Researcher: The surface this antibody Fv covers is a patch of helix and neighbouring loops on a plasmid stabilization protein from Actinomycetes. Numbering runs sequentially along each chain.

The target is: MAERSRHPKKDVERALSRAEANQLKVEQNTNRGHKWGDVGCQDTDHAKKSVWSTPRNPGNHAKDLDKYTDGHKDHGR

The starting antibody is: VH: EVKLQESGPGLVAPSQSLSITCTVSGFSDTRYFVNWVRQPPGKGLEWLGMILSPGSTYYNSALKSRLSISKDNSKSQVFLKMNSLQTDDTARYYCARNEFLNGYRIIYYWGQGTSVTVSS VL: DIELTQSPASLAVSLGQRATISCRASKSVLMAEVSLVFWYQQKPGQPPKLLIYLGSIKASGVPDRFWGSGSGTDFTLNIHPVEEEDAATYYCQHRTPSPNTFGAGTKLEIK

Co-folded model of the target and the binder:
Amino acid sequence: MAERSRHPKKDVERALSRAEANQLKVEQNTNRGHKWGDVGCQDTDHAKKSVWSTPRNPGNHAKDLDKYTDGHKDHGR
Amino acid sequence: EVKLQESGPGLVAPSQSLSITCTVSGFSDTRYFVNWVRQPPGKGLEWLGMILSPGSTYYNSALKSRLSISKDNSKSQVFLKMNSLQTDDTARYYCARNEFLNGYRIIYYWGQGTSVTVSS
Amino acid sequence: DIELTQSPASLAVSLGQRATISCRASKSVLMAEVSLVFWYQQKPGQPPKLLIYLGSIKASGVPDRFWGSGSGTDFTLNIHPVEEEDAATYYCQHRTPSPNTFGAGTKLEIK
């Protein structure tokens, strides 16, 4: 479902879309300020990852989000 | 060696419930995603639903009211239950595990399937 | 929901010729700059086997005579040269967040 708005930074939007494609939950906050929202696992015991509206380095922020997604798909070998 | 093995009732009467067990072996870790897919004789594949590692479930919207997927991590088992069976639920039922390829979960490992006939 | 339409429903191809199988999505399946489209081969009496993922990437062990192409809404699976063992039914599948959907399948027969 496309209920959230698109993140203004292209690299971050790609990372958010990949998280959703892997069944992670992307929530946009209604708050004003520096935080855009969160990425979370379906397991509510797992920590969420903050998503910033204007990160200093959008590419690095996207890499951090990709790392979160990869860590929540990993099931060992 | 990764193996998935479906075990089901074979023959079920209409209006009854179906229960199928998928046993996953060849892994020491139960953190994996399992899909259920069925195939009526001579027809195509129909995705039924999936269960994620934490236990969350997703279902085919057309069948959601009749489906329940659960798992028992201690036995490496995933269960499919379907209520209110009718003759057009006759199919081969597969469980299938995802693999994480190029950043995405993709249905990769399949069991041989178990045949279920719904007949009065 | 996104529907997948495969064509043709069946085709017969001589050994060594080219088979082309089409899959059309009712809406774009592009997500995160990749197409979430997958192709499976199913031989009689066997479970499906993954051939192509993300529209065009071959799965491990898949011969070079198979390839996928397309983007957005229109996808093809190609087999050239067609060999005897390629007699099977081929399914496209999309995977947007949820639910997963298979096409109706295309049966390939060898003349």

Modeller: Every structure and change in binding here is predicted, not measured. Each mutant is made from the running best and compared with it.

Researcher: Does heavy-chain F100->Y help or hurt?

Modeller: It is predicted to help, and becomes the running best. This CDR-H3 ring still rests against target D70 and K73, but now hydrogen-bonds to target R18 and D70 too. The added hydroxyl probably suits these charged neighbours, outweighing a lost hydrogen bond between light-chain R95 and target Q23.

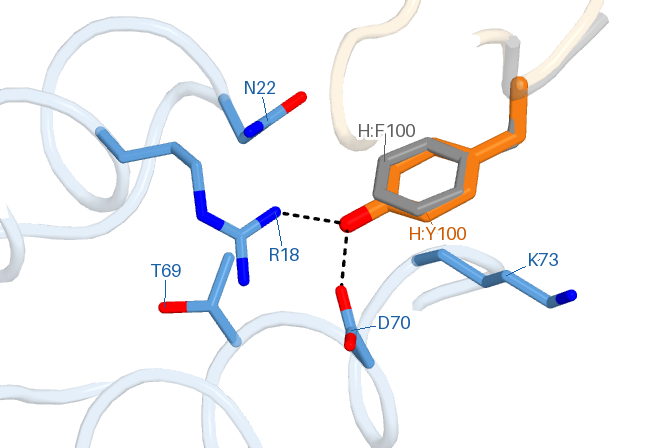
Heavy-chain F100->Y, old side chain gray and new orange, with target R18, D70 and K73 in blue. The close-ups each come from a single predicted structure, whose polar contacts are dashed; the text follows the consensus of the predictions, so the two can differ.

Researcher: Is heavy-chain Y100->E + light-chain R95->L a weaker or stronger partner?

Modeller: Much weaker, the prediction suggests. The tyrosine's contacts and the CDR-L3 arginine's hydrogen bond to the target A21 backbone are both at stake. The mutant has no reliable pose, so its contacts cannot apportion blame.

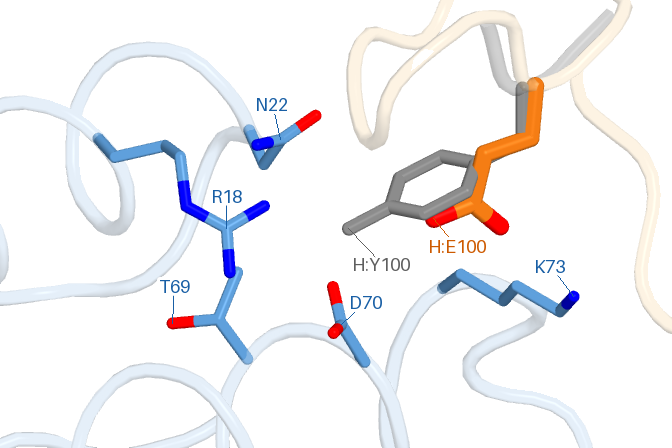
Heavy-chain Y100->E laid onto the earlier pose, near target R18, D70 and K73.

Researcher: Does heavy-chain S53->R strengthen the hold on the target?

Modeller: No, predicted binding gets weaker. In CDR-H2, serine lies against target H75, whereas arginine lies against D74 without forming a salt bridge. The long side chain may fit this loop poorly.

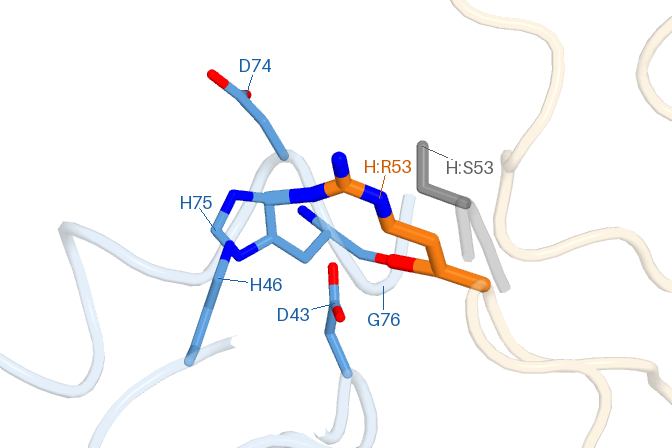
Heavy-chain S53->R beside target D74 and H75.

Researcher: Is binding enhanced by light-chain M31->T?

Modeller: No, it is modelled as essentially unaltered. The shorter CDR-L1 side chain keeps touching target S17 but no longer reaches A21, a contact that seems dispensable.

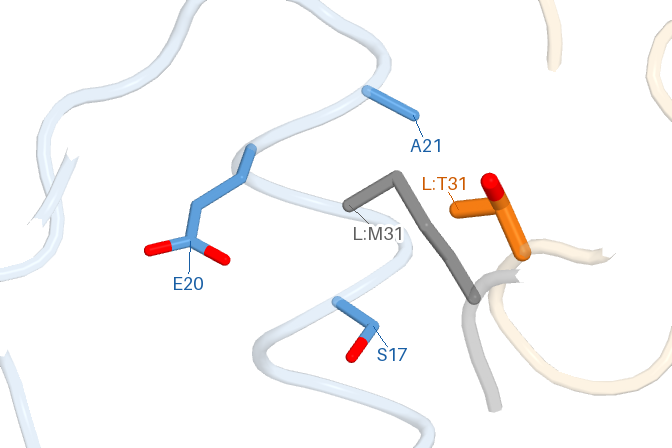
Light-chain M31->T near target S17 and A21.

Researcher: Does heavy-chain P54->A + light-chain L30->I help or hurt?

Modeller: Neither, by prediction. The CDR-H2 alanine keeps proline's contact with target D43 and gives up H75, apparently at little cost. Neither light-chain residue steadily touches the target.

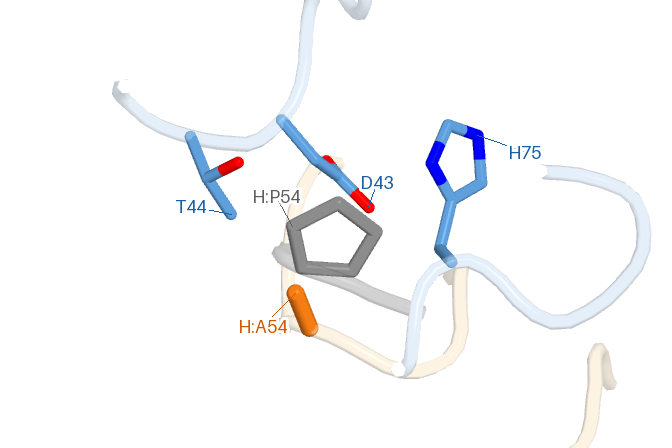
Heavy-chain P54->A near target D43 and H75.

Researcher: Is heavy-chain R31->E + Y58->T a weaker or stronger partner?

Modeller: Weaker, it appears from the model. Position 31 in CDR-H1 moves from target D74 to H72. In CDR-H2, threonine loses tyrosine's packing on target Q23 and hydrogen bond to Q42. Heavy-chain R105 also loses its bond to the target K73 backbone. Either the missing ring or the reversed charge could be responsible.

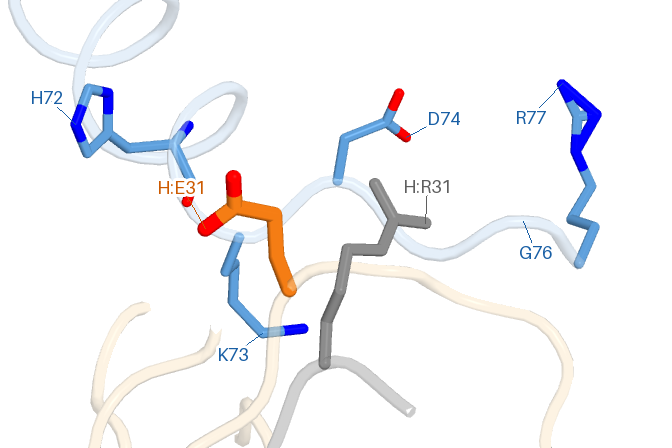
Heavy-chain R31->E near target H72 and D74.

Researcher: Does heavy-chain Y100->R strengthen the hold?

Modeller: No, computed binding gets far weaker, and no dependable pose emerges. This substitution comes alone, so the tyrosine clearly matters to the prediction. A flexible, charged chain probably cannot replace a ring that lies against target D70 and K73 while hydrogen-bonding to R18 and D70.

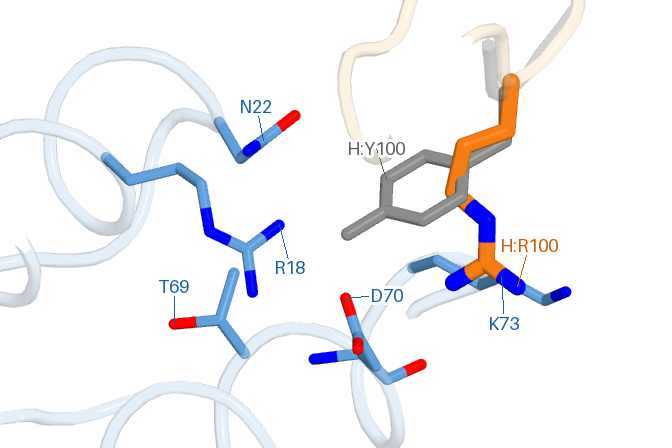
Heavy-chain Y100->R laid onto the earlier pose, near target R18, D70 and K73.

Researcher: Is binding enhanced by heavy-chain S53->R + light-chain L36->V?

Modeller: No, it is predicted to diminish. Arginine now touches target D74 as well as H75 and hydrogen-bonds to the D74 backbone, while heavy-chain M50 gains contact with target Q23. Valine loses only leucine's faint touch on target A21. These contacts don't explain the decline, though the arginine also hurts alone.

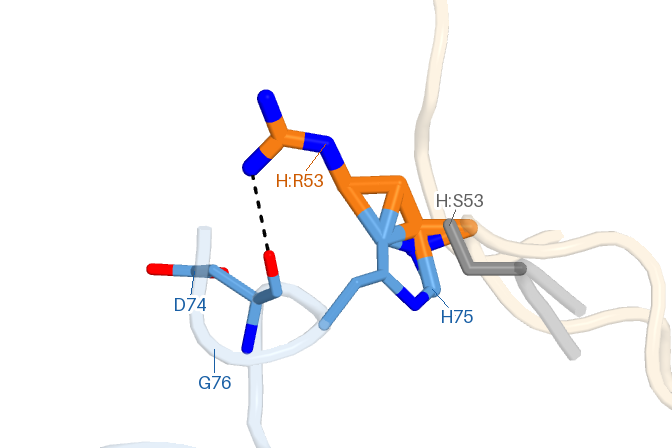
Heavy-chain S53->R beside target D74 and H75.

Researcher: Does heavy-chain R31->H help or hurt?

Modeller: Neither, in the prediction. Arginine rests on target D74, while histidine only grazes D74, H75 and G76. That arginine contact seems to contribute little.

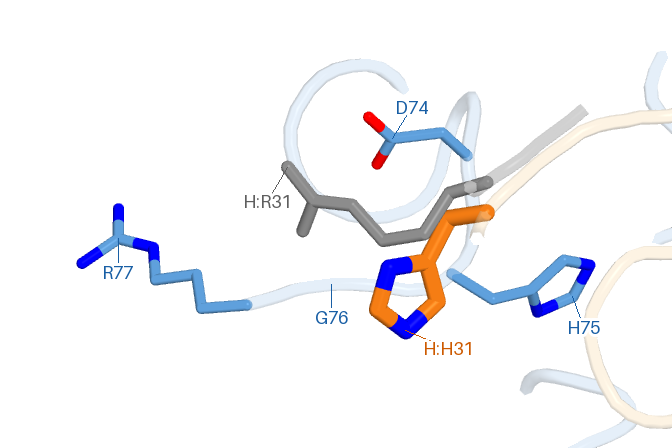
Heavy-chain R31->H near target D74, H75 and G76.

Researcher: Is heavy-chain E99->S + R105->N a weaker or stronger partner?

Modeller: Much stronger, as modelled, and it becomes the running best. Both lie in CDR-H3, where position 99 has no steady target contact before or after. Asparagine drops several of arginine's contacts, including hydrogen bonds to target Q23 and the H72 backbone. It keeps the bond from its own backbone to target N22 and the one to the K73 backbone, and adds one to the N22 side chain.

Elsewhere, heavy-chain R31 gains a salt bridge to target D74 and contact with R77, and heavy-chain M50 meets target Q23. A compact amide may fit better here, but neither substitution can be credited alone.

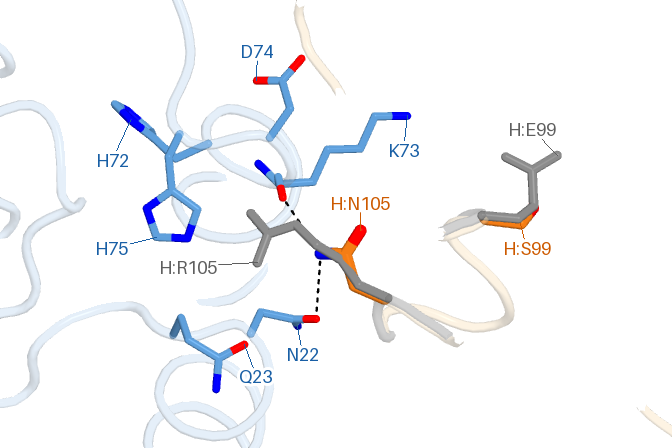
Heavy-chain E99->S + R105->N with target N22, Q23, H72 and K73.

Researcher: Does heavy-chain Y58->V + light-chain R95->E strengthen the hold?

Modeller: No, predicted binding gets far weaker. Valine loses tyrosine's contacts with target Q23 and Q42. Glutamate brushes target Q23, where arginine brushed A21 and N22. The pose shifts, parting heavy-chain R31 from target D74 and heavy-chain L52 from target H75. Losing the ring is again a plausible cause, but so is the new negative charge.

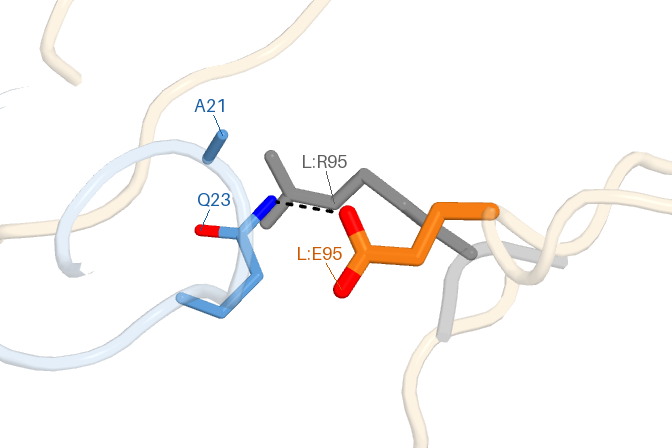
Light-chain R95->E near target A21 and Q23, with the old binder laid onto the new pose.

Researcher: Is binding enhanced by heavy-chain Y32->G + Y104->F?

Modeller: Yes, it is predicted to be enhanced, making this the running best. In CDR-H3, phenylalanine lies against target R18 and A21 as tyrosine did, so the hydroxyl seems unnecessary. In CDR-H1, glycine grazes target D74, where tyrosine had no steady contact. Heavy-chain R31 loses its salt bridge and heavy-chain L52 leaves target Q42, so the contacts don't explain the gain.

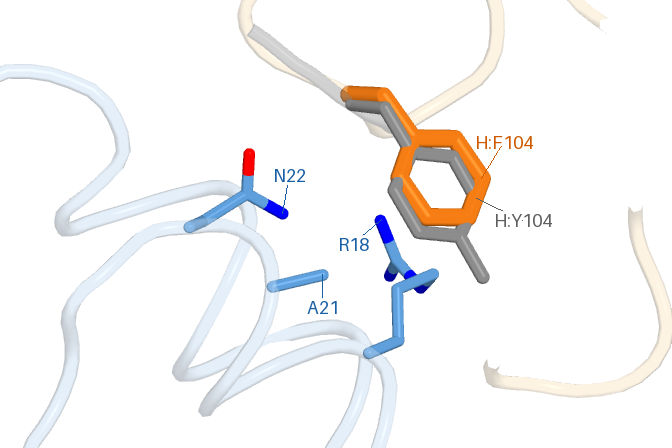
Heavy-chain Y104->F against target R18 and A21.

Researcher: Does heavy-chain N105->S + light-chain A32->V help or hurt?

Modeller: It hurts badly in the prediction. Serine keeps only the bond from its backbone to target N22, losing asparagine's side-chain bonds to N22 and the K73 backbone. In CDR-L1, valine touches target R14 instead of S17 and R18. Light-chain M31 also leaves target E20 and A21, and heavy-chain Y58 leaves target Q23. Serine may be too short, valine too bulky against the helix, or both.

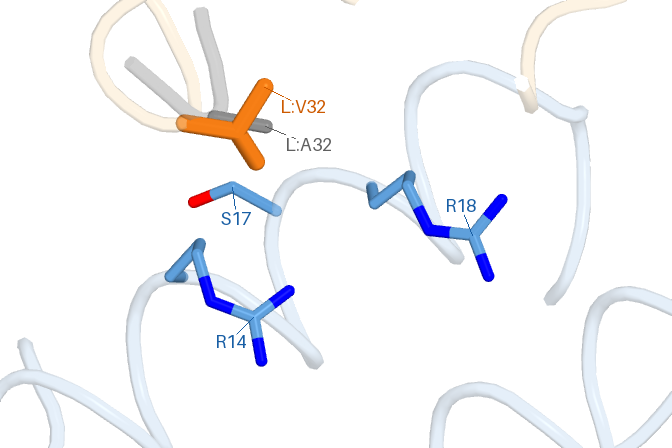
Light-chain A32->V near target R14, S17 and R18.

Researcher: Is heavy-chain S53->N + Y58->W a weaker or stronger partner?

Modeller: Apparently neither, in the model. Asparagine settles against target G76, which serine only grazed. Tryptophan covers target Q23 and Q42 without tyrosine's hydrogen bond, and heavy-chain L52 leaves target Q23. Aromatic bulk at position 58 may matter more than that bond.

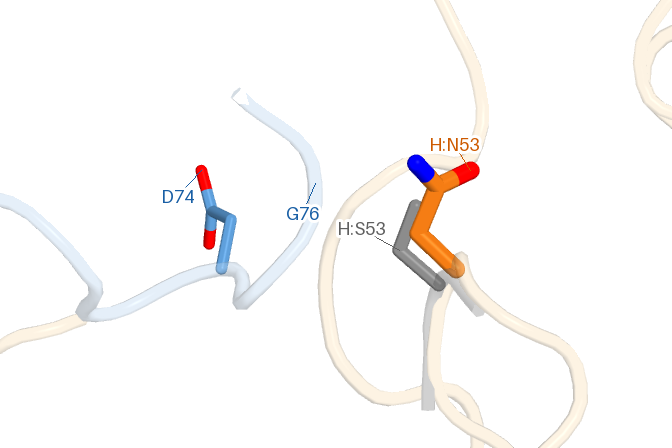
Heavy-chain S53->N near target D74 and G76.

Researcher: Does light-chain L36->F + R95->P strengthen the hold?

Modeller: No, predicted binding stays roughly where it was. Proline forfeits arginine's hydrogen bonds to target Q23 and the A21 backbone, while phenylalanine makes fuller contact with A21 than leucine did. Light-chain A32 gains a backbone bond to target S17, and light-chain M31 leaves target S17 and E20. Gains and losses may cancel.

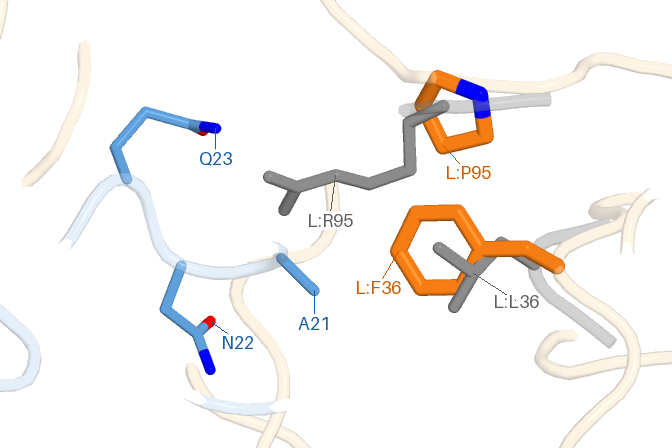
Light-chain L36->F + R95->P near target A21 and Q23.

Researcher: Is binding enhanced by heavy-chain R31->K + G32->S?

Modeller: No, it is diminished in the prediction. Both positions still graze target D74, lysine no longer brushes G76 and R77, and light-chain R95 loses its bond to target Q23. These small changes explain little, though the loop may benefit from glycine's backbone freedom.

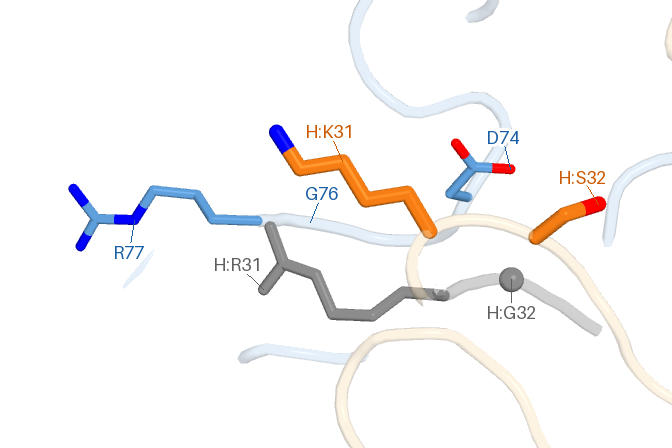
Heavy-chain R31->K + G32->S near target D74, G76 and R77.

Researcher: Does heavy-chain S56->L help or hurt?

Modeller: Neither, as computed. The CDR-H2 leucine still touches target Q42, but serine's hydrogen bond to it disappears, as does that of heavy-chain Y58. Packing seems sufficient there.

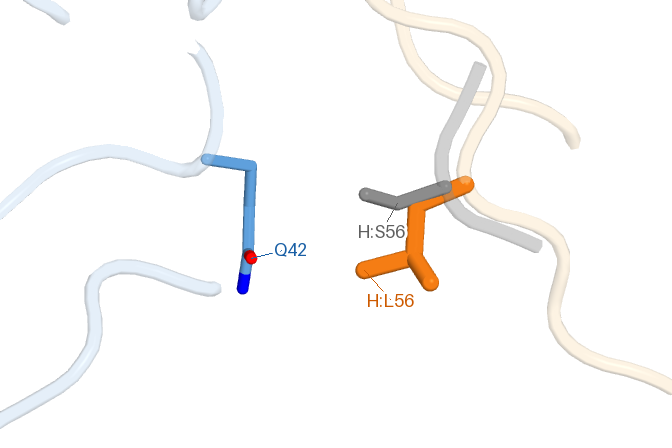
Heavy-chain S56->L beside target Q42.

Researcher: Which design is best overall?

Modeller: The one carrying heavy-chain Y32->G + E99->S + F100->Y + Y104->F + R105->N, with the light chain unchanged. It is predicted to bind far better than the start, with a confidently modelled interface.

Its sequence is: VH: EVKLQESGPGLVAPSQSLSITCTVSGFSDTRGFVNWVRQPPGKGLEWLGMILSPGSTYYNSALKSRLSISKDNSKSQVFLKMNSLQTDDTARYYCARNSYLNGFNIIYYWGQGTSVTVSS VL: DIELTQSPASLAVSLGQRATISCRASKSVLMAEVSLVFWYQQKPGQPPKLLIYLGSIKASGVPDRFWGSGSGTDFTLNIHPVEEEDAATYYCQHRTPSPNTFGAGTKLEIK

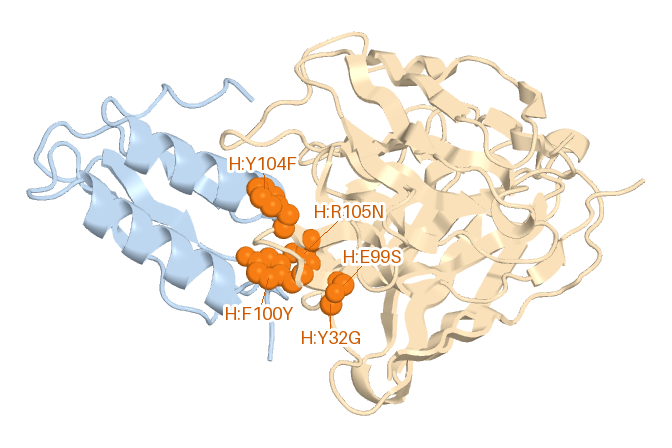
The final complex, target pale blue and binder pale orange, with side chains that differ from the start as orange spheres.

Researcher: What does this target want from a binder?

Modeller: The predictions favor an interface centred on CDR-H3. That means tyrosine at heavy-chain 100, linking target R18 and D70, and a ring at heavy-chain 104 against target R18 and A21. They also favor asparagine at heavy-chain 105, bonding to target N22 and the K73 backbone, although that evidence comes from paired substitutions.

With the same caveat, they favor an aromatic residue at heavy-chain 58 over target Q23 and Q42, alanine at light-chain 32 against the helix, and glycine at heavy-chain 32. Heavy-chain 54 and 56 and light-chain 31 tolerate the replacements tried.

They disfavor charged residues at heavy-chain 100, arginine at heavy-chain 53 and, less certainly, small residues at heavy-chain 58. Even on this charged surface, well-fitted rings and neutral hydrogen-bonding groups appear to serve better than added charge.